Client: The target is large ribosomal subunit protein bL9 from Bacteroidota: MQIIMLQDVDKVGYKHDVVTVKDGFGRNYLIPNGLAIIANKSNLGRLAEMTRREDAQEQKRLDEYKEIAKAVNGKTLEILAKAGTSGKIFGSITPLMVHTALESQYNVDIPRKKIVMPEGAKVLGEYELVLNLHKEVSATMNMNLTDESGKTTVREEEAPATSEEE

The starting minibinder is: SEEQREEFRRRLLERLRKMEGISDDEVYRVVDWLMEIYEKMDDPDYSDEQIDGLIEAFVRQVKRRIKEREEAEKAKKKKQ

Predicted complex (target, then binder):
């Protein structure tokens, strides 16, 4: 018999899949337990309607992420860090620091989990920051890690950007 | 109708051939299987919007299975 899955079931199918199963398994286990419904005309029509609505919602979310990417892609994000005479920073740059800077400088609210931190951000300089906003939308920014953003007085005395000041 | 059935098959085939990670042989088998489901429908006169939605539902199902197959193969190679 053919059924529409209502939730993920191991070795059977994923939610909203149309699959073929043995009649006994569908009729005596999957359907009675609310794990699937029969793939008749009425239920396939409902699946089609739900899919059409989900596509519209997904397109709206995609458009929202595209606007965020347009606002930040190719732009520079300034991050202040305290560094020694070698330019080596004290501590590390966190996704929270990047999130906060994005909000203050570009007025965008990007979840920390969507922020891909650059490898080796231990020295002042420029780094590539990647934002994975959506499976089809990403943005790349120049993360400028500085102590001297007009902040010579900040690096030792006013801005403990690092946890240590000797 | 026979005309609507042929158009549905054509649209499925066109959509599935554009997918990555699926061979032509697999596309034909998947389309044949989906057409068996379509032909069990007593009312062949869904609206154009309903047909579009049904095609999208089938396309999403096929895309999800291809993606999961690729992730499973990648996980196997990582273990080796």
């Amino acid at each position: 018999m053919q059924i529409i899955m209502l939730q993920d079931v191991d070795k059977v199918g994923y939610k909203h899949d149309v699959v073929t199963v043995k009649d006994g398994f569908g009729r005596n286990y999957l359907i009675p337990n609310g794990l699937a419904i029969i793939a008749n005309k009425s239920n396939l029509g409902r699946l089609a309607e739900m899919t059409r609505r989900e596509d519209a919602q997904e397109q709206k979310r995609l458009d929202e992420y595209k606007e965020i990417a347009k606002a930040v892609n190719g732009k520079t994000l300034e991050i202040l860090a305290k560094a020694g005479t070698s330019g080596k920073i004290f501590g590390s740059i966190t996704p929270l620091m990047v999130h906060t800077a994005l909000e203050s400088q570009y007025n965008v609210d990007i979840p920390r989990k969507k922020i891909v931190m650059p490898e080796g951000a231990k020295v002042l300089g420029e780094y590539e920051l990647v934002l994975n906003l959506h499976k089809e939308v990403s943005a790349t920014m120049n993360m400028n890690l500085t102590d001297e953003s007009g902040k010579t007085t900040v690096r030792e005395e006013e801005a403990p950007a690092t946890s240590e000041e000797e | 109708s026979e005309e609507q059935r042929e158009e549905f098959r054509r649209r499925l085939l066109e959509r599935l051939r554009k997918m990555e990670g699926i061979s032509d042989d697999e596309v034909y088998r998947v389309v044949d299987w989906l057409m068996e489901i379509y032909e069990k429908m007593d009312d062949p006169d869904y609206s154009d919007e309903q047909i579009d939605g049904l095609i999208e539902a089938f396309v999403r199902q096929v895309k999800r299975r291809i993606k999961e197959r690729e992730e499973a193969e990648k996980a196997k190679k990582k273990k080796q």

Consultant: All structures and binding effects here come from computation rather than measurement.

Client: The first step is p.Glu49Met+p.Phe58Ile+p.Gln61Glu, in the binder's third helix. The starting design, our reference, has no reliable placement on the target, so these residues have no known contacts. Is binding predicted to drop?

Consultant: Yes, it is. The placement stays uncertain, and no single mutation can be blamed.

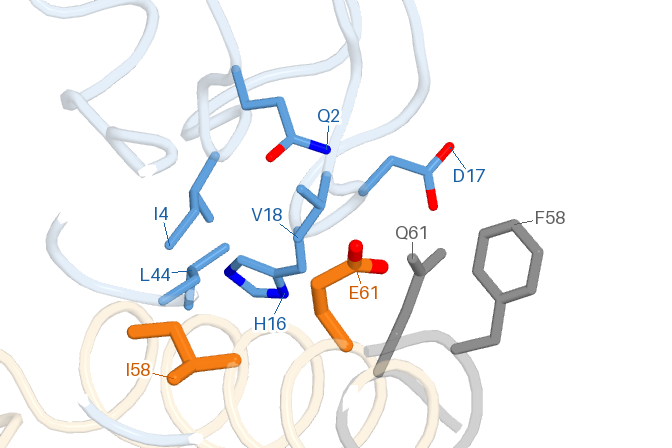
The p.Phe58Ile and p.Gln61Glu sites near target Asp17, Val18 and Leu44, with old side chains gray, new ones orange and target residues blue. Throughout, dashed lines are the polar contacts of just the one model drawn; some don't hold up in repeat predictions, and the text doesn't count them.

Client: How would you classify p.Gln50Met+p.Ala57Phe+p.Arg60Val, in the same helix?

Consultant: As affinity-reducing, by prediction. All three add hydrophobic character, but no dependable pose emerges to explain the loss.

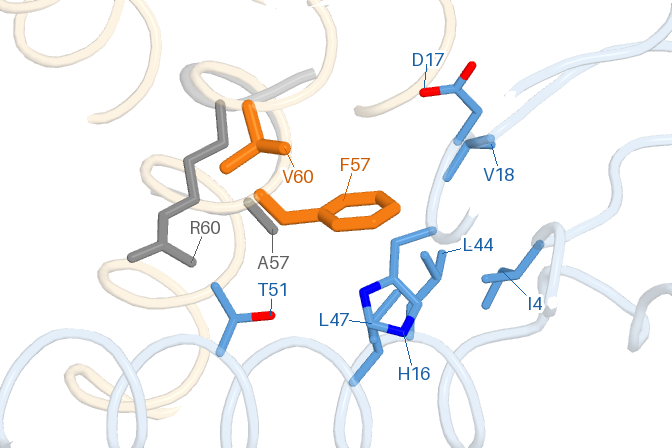
The p.Ala57Phe and p.Arg60Val sites near target Val18, Leu47 and Thr51.

Client: Is p.Lys40Leu, in the second helix, a stronger binder than the reference?

Consultant: No, it is predicted to be about equivalent. Trading this charge for a hydrocarbon leaves the docking unresolved, and it isn't carried forward.

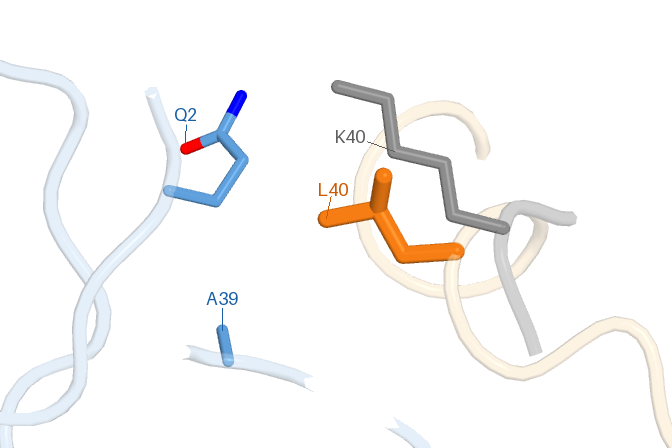
The p.Lys40Leu site near target Gln2 and Ala39.

Client: Does p.Lys40Arg+p.Arg60Lys+p.Gln61Tyr bind more tightly?

Consultant: No, less tightly in the model. Two swaps preserve charge and the third adds an aromatic ring, but without a trustworthy pose the cause is open.

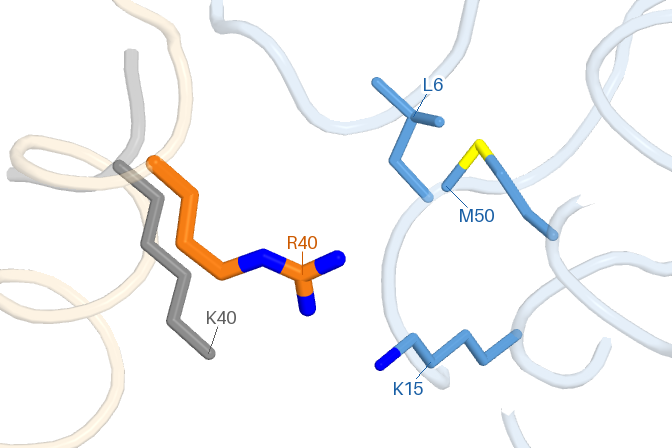
The p.Lys40Arg site near target Leu6, Lys15 and Met50, with the old binder laid onto the new pose.

Client: What does p.Glu49Arg+p.Gln61Asn+p.Arg65Lys do to complex formation?

Consultant: It is predicted to disfavour it. The charge reverses at 49 and the other side chains shorten, with no reliable contacts to interpret.

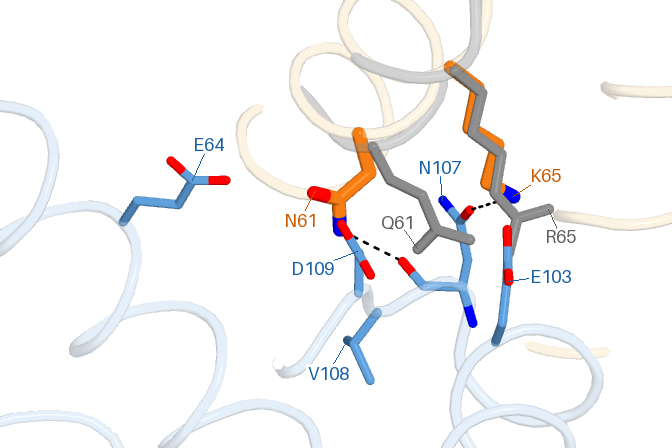
The p.Gln61Asn and p.Arg65Lys sites near target Glu103, Asn107 and Asp109, with the old binder laid onto the new pose.

Client: Does p.Arg60Tyr+p.Arg64Glu+p.Arg65Tyr reduce affinity?

Consultant: Yes, it lowers predicted affinity. The third helix sheds considerable positive charge, which may matter, though the pose remains undefined.

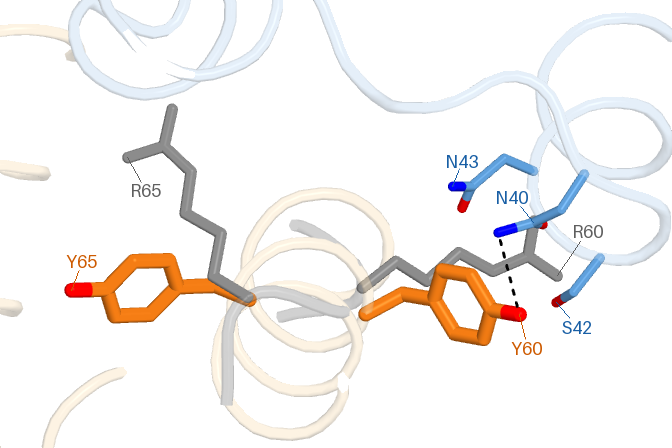
The p.Arg60Tyr and p.Arg65Tyr sites near target Asn40, Ser42 and Asn43, with the old binder laid onto the new pose.

Client: Assume p.Arg65Tyr is introduced alone. Is binding predicted to drop?

Consultant: Yes. Even with the placement unsettled, this isolates a preference for arginine over tyrosine at binder position 65.

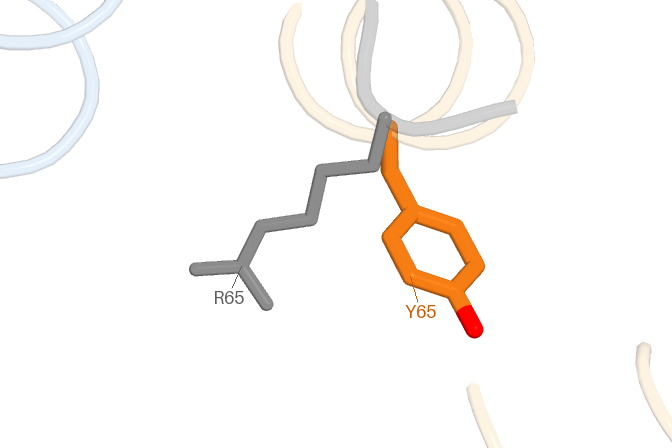
The p.Arg65Tyr site, with the old binder laid onto the new pose and no target residue close enough to draw.

Client: How would you classify p.Tyr46Thr+p.Leu54Lys+p.Arg64Lys, spanning a loop and the third helix?

Consultant: As predicted to reduce affinity. Losing two bulky, largely nonpolar side chains might unsettle the binder, but there is no credible interface to judge from. The starting design remains the reference.

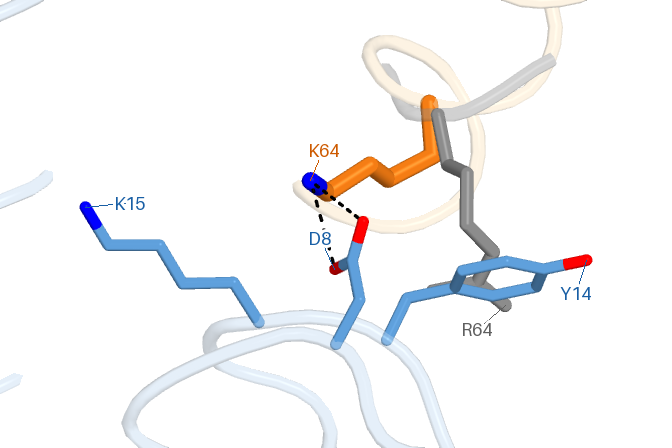
The p.Arg64Lys site near target Asp8, Tyr14 and Lys15, with the old binder laid onto the new pose.

Client: Is p.Ala57Val, at a third-helix alanine with no assignable partners, a stronger binder?

Consultant: Yes, it is predicted to be stronger, and it becomes the reference. The binder now has a well-defined pose, with Val57 resting against Leu47 and Thr51 on a target helix. A small branched side chain probably fills space that alanine leaves empty. Phenylalanine here was part of a losing combination, so more bulk isn't necessarily better.

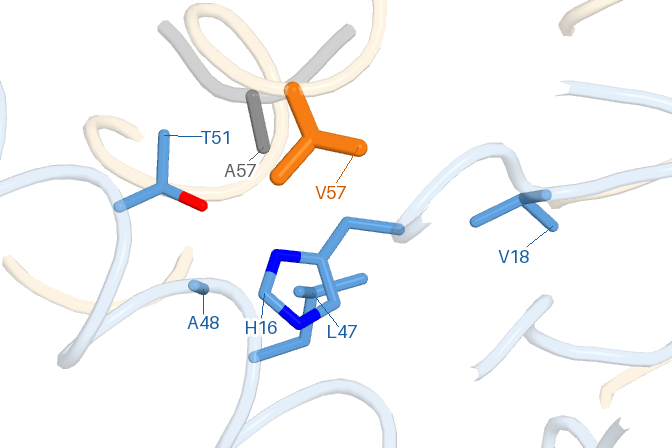
The p.Ala57Val site near target Leu47, Ala48 and Thr51.

Client: Next is p.Asp45Phe+p.Gln61Arg+p.Arg64Glu. The binder's loop residue Asp45 grazes target Lys41. Gln61 lies against target Asp17 and hydrogen-bonds to the Val18 backbone, while Arg64 contacts target Tyr14 and forms a salt bridge with Asp17. Does the variant bind more tightly?

Consultant: No, far less tightly by prediction, and the defined pose is lost. Putting glutamate where arginine paired with the target's Asp17 plausibly turns attraction into repulsion, though the other mutations may contribute.

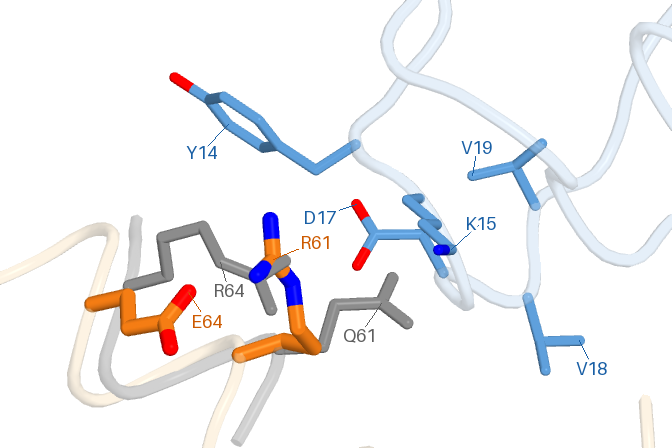
The p.Gln61Arg and p.Arg64Glu sites near target Tyr14, Asp17 and Val18, with the variant laid onto the earlier design's pose.

Client: What does p.Arg64Trp alone, replacing that same partner of target Tyr14 and Asp17, do to complex formation?

Consultant: It is predicted to disfavour it, and the placement turns uncertain again. Tryptophan offers a broad surface but cannot form the salt bridge, suggesting that the charge matters.

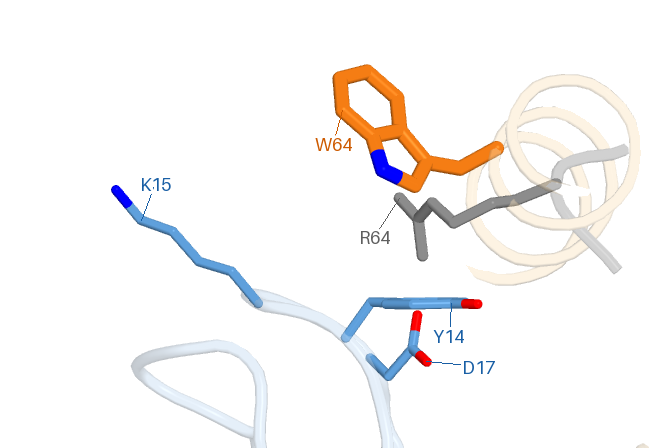
The p.Arg64Trp site near target Tyr14, Lys15 and Asp17.

Client: Binder Glu49, early in the third helix, only brushes target Arg52. Does p.Glu49Asp reduce affinity?

Consultant: No, it raises predicted affinity and gives the new reference. Asp49 also just skims Arg52, so its own contacts don't explain the gain. A backbone hydrogen bond appears between binder Pro44 and target Lys41, perhaps because the neighbouring loop settles differently.

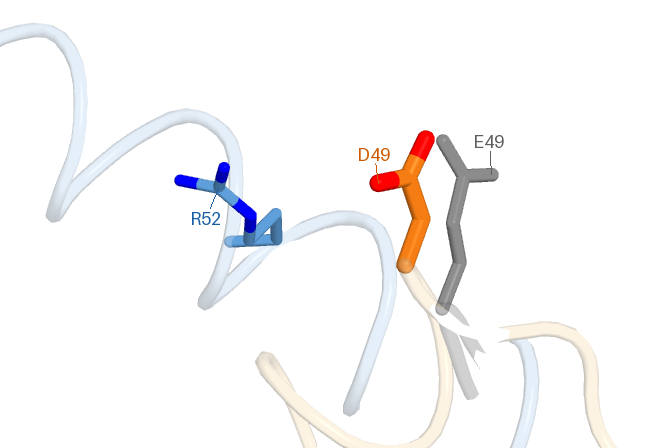
The p.Glu49Asp site beside target Arg52.

Client: Assume p.Glu56Leu+p.Arg60Trp+p.Glu68Lys is introduced along the third helix. Glu56 presses against the like-charged target Asp55. Arg60 touches target Thr51 and forms salt bridges with Glu54 and Asp55, and Glu68 contacts and hydrogen-bonds to target Tyr14. Is binding predicted to drop?

Consultant: No, it's predicted to rise, and this becomes the reference. Leu56 lies against target Thr51, Arg52 and Asp55. Trp60 spreads over target Thr51, Glu54, Asp55 and Glu58, hydrogen-bonding to Asp55. Lys68 stays against target Tyr14 and gains a salt bridge with Asp8.

Elsewhere, binder Asp49 gains a backbone hydrogen bond to target Arg52, Val57 reaches Ala48, and Gln61 sits against Val18. Binder Lys40 and Pro44 lose their contacts with target Gln2 and Lys41. Less repulsion, broader packing and a new charge pair probably outweigh Arg60's lost salt bridges, but no mutation can be credited individually.

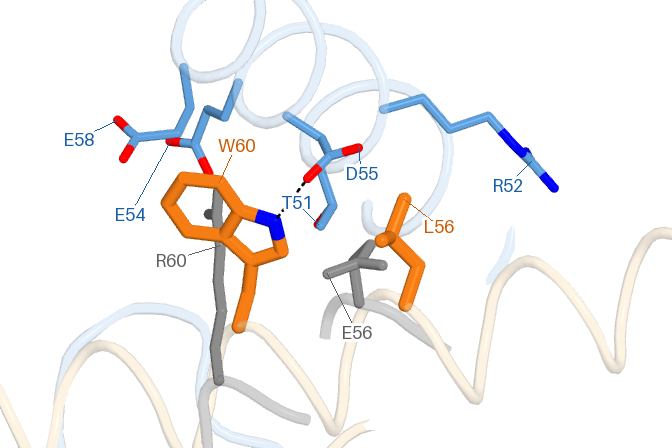
The p.Glu56Leu and p.Arg60Trp sites near target Thr51, Arg52, Glu54, Asp55 and Glu58.

Client: Binder Gln61 now rests against Asp17 and Val18 on the target's strand, still bonding to the Val18 backbone. How would you classify p.Gln61Tyr?

Consultant: As strongly affinity-reducing in the prediction, with no reliable pose left. Glutamine's amide probably has the right reach and geometry for that backbone, which a rigid ring cannot copy. Combinations with glutamate, asparagine or arginine here also fared worse.

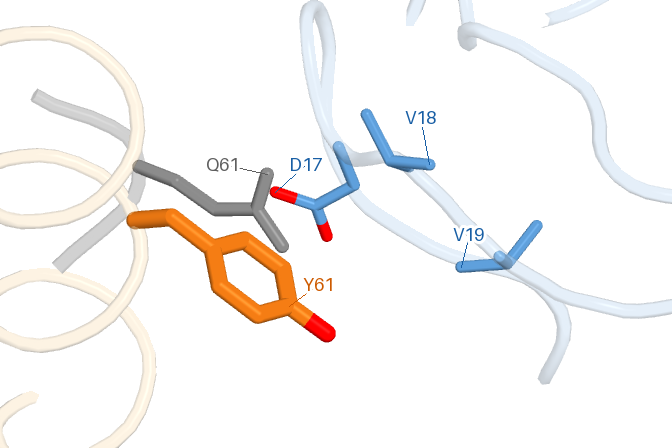
The p.Gln61Tyr site near target Asp17, Val18 and Val19.

Client: Consider p.Ile37Leu+p.Asp45Glu+p.Gly53Asn. Ile37, in the second helix, contacts target Val18. Asp45 grazes target Lys41, and Gly53, in the third helix, lightly meets target Ala48 and Arg52. Is this a stronger binder?

Consultant: No, it is predicted to be much weaker. Leu37 meets target Gln2 instead, Glu45 makes a backbone hydrogen bond to Lys41, and Asn53 touches Ala48 and hydrogen-bonds to Arg52. Other contacts appear too, including binder Trp33 with target Val18. However, binder Asp49 loses its salt bridge and backbone hydrogen bond to Arg52, and Leu56 leaves Asp55. A side chain at 53 may shift a close-fitting helix, although the cause isn't isolated.

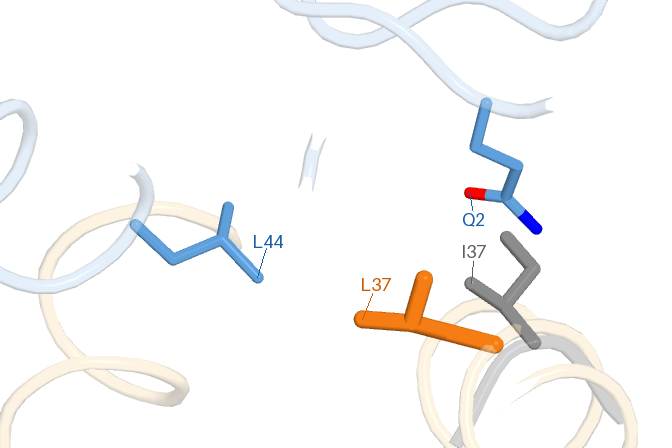
The p.Ile37Leu site near target Gln2 and Leu44, with the old binder laid onto the new pose.

Client: In the reference, binder Arg64 lies against target His16, hydrogen-bonds to the Lys15 and His16 backbones, and pairs with Asp17. Does p.Arg64Phe bind more tightly?

Consultant: No, the model has it binding far less tightly. Phe64 leans on target Tyr14 and Val57 regains Thr51, but arginine's polar bonds vanish. So do the salt bridges from binder Lys68 to target Asp8 and binder Glu70 to target Lys135. As with tryptophan, a ring seems unable to replace a charged hydrogen-bond donor that helps position the helix.

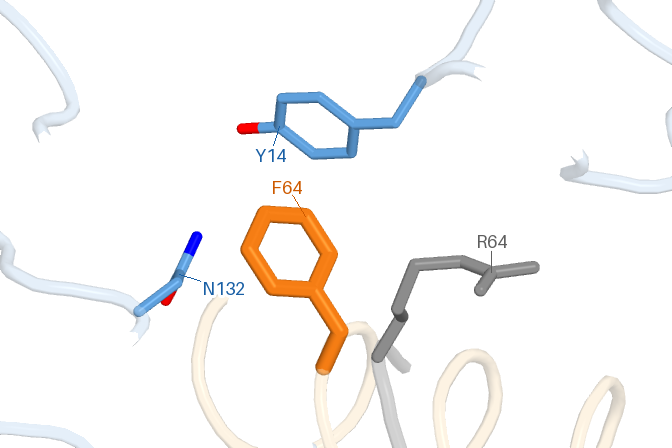
The p.Arg64Phe site near target Tyr14 and Asn132, with the old binder laid onto the new pose.

Client: Which design is best overall?

Consultant: The one carrying p.Glu49Asp+p.Glu56Leu+p.Ala57Val+p.Arg60Trp+p.Glu68Lys. Its predicted binding is far better than the start's, and its interface is modelled with confidence. Its sequence is: SEEQREEFRRRLLERLRKMEGISDDEVYRVVDWLMEIYEKMDDPDYSDDQIDGLILVFVWQVKRRIKKREEAEKAKKKKQ

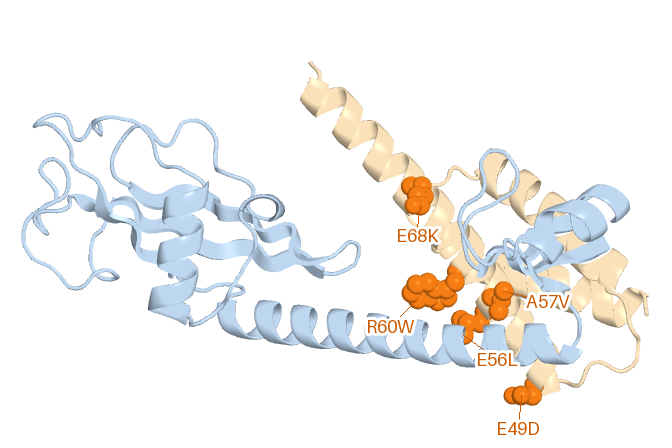
The whole final complex, with the target pale blue, the binder pale orange and side chains that differ from the start as orange spheres.

Client: What does this target want from a binder?

Consultant: The predictions favor a third helix that bridges two surfaces. Against the target's helix, they favor a compact hydrophobic Val57 at Leu47 and Ala48, and a short acidic Asp49 pairing with Arg52. Leu56 and Trp60, supported only jointly with Lys68, cover the stretch around Thr51 and Asp55.

Along the target's strand and loops, they favor polar side chains: Gln61 for the Val18 backbone, Arg64 and Arg65 for Asp17, and Lys68 for Asp8. Around these, binder Ile37 and Phe58 cover target Val18, Met41 meets Leu44, Asp43 and Tyr46 engage Lys41, and Glu70 pairs with Lys135, though none of those is tested alone.

The clearest thing to avoid is an aromatic ring at binder position 61, 64 or 65. More tentatively, avoid acidic residues facing target Asp17 or Asp55, and added bulk at binder Gly53.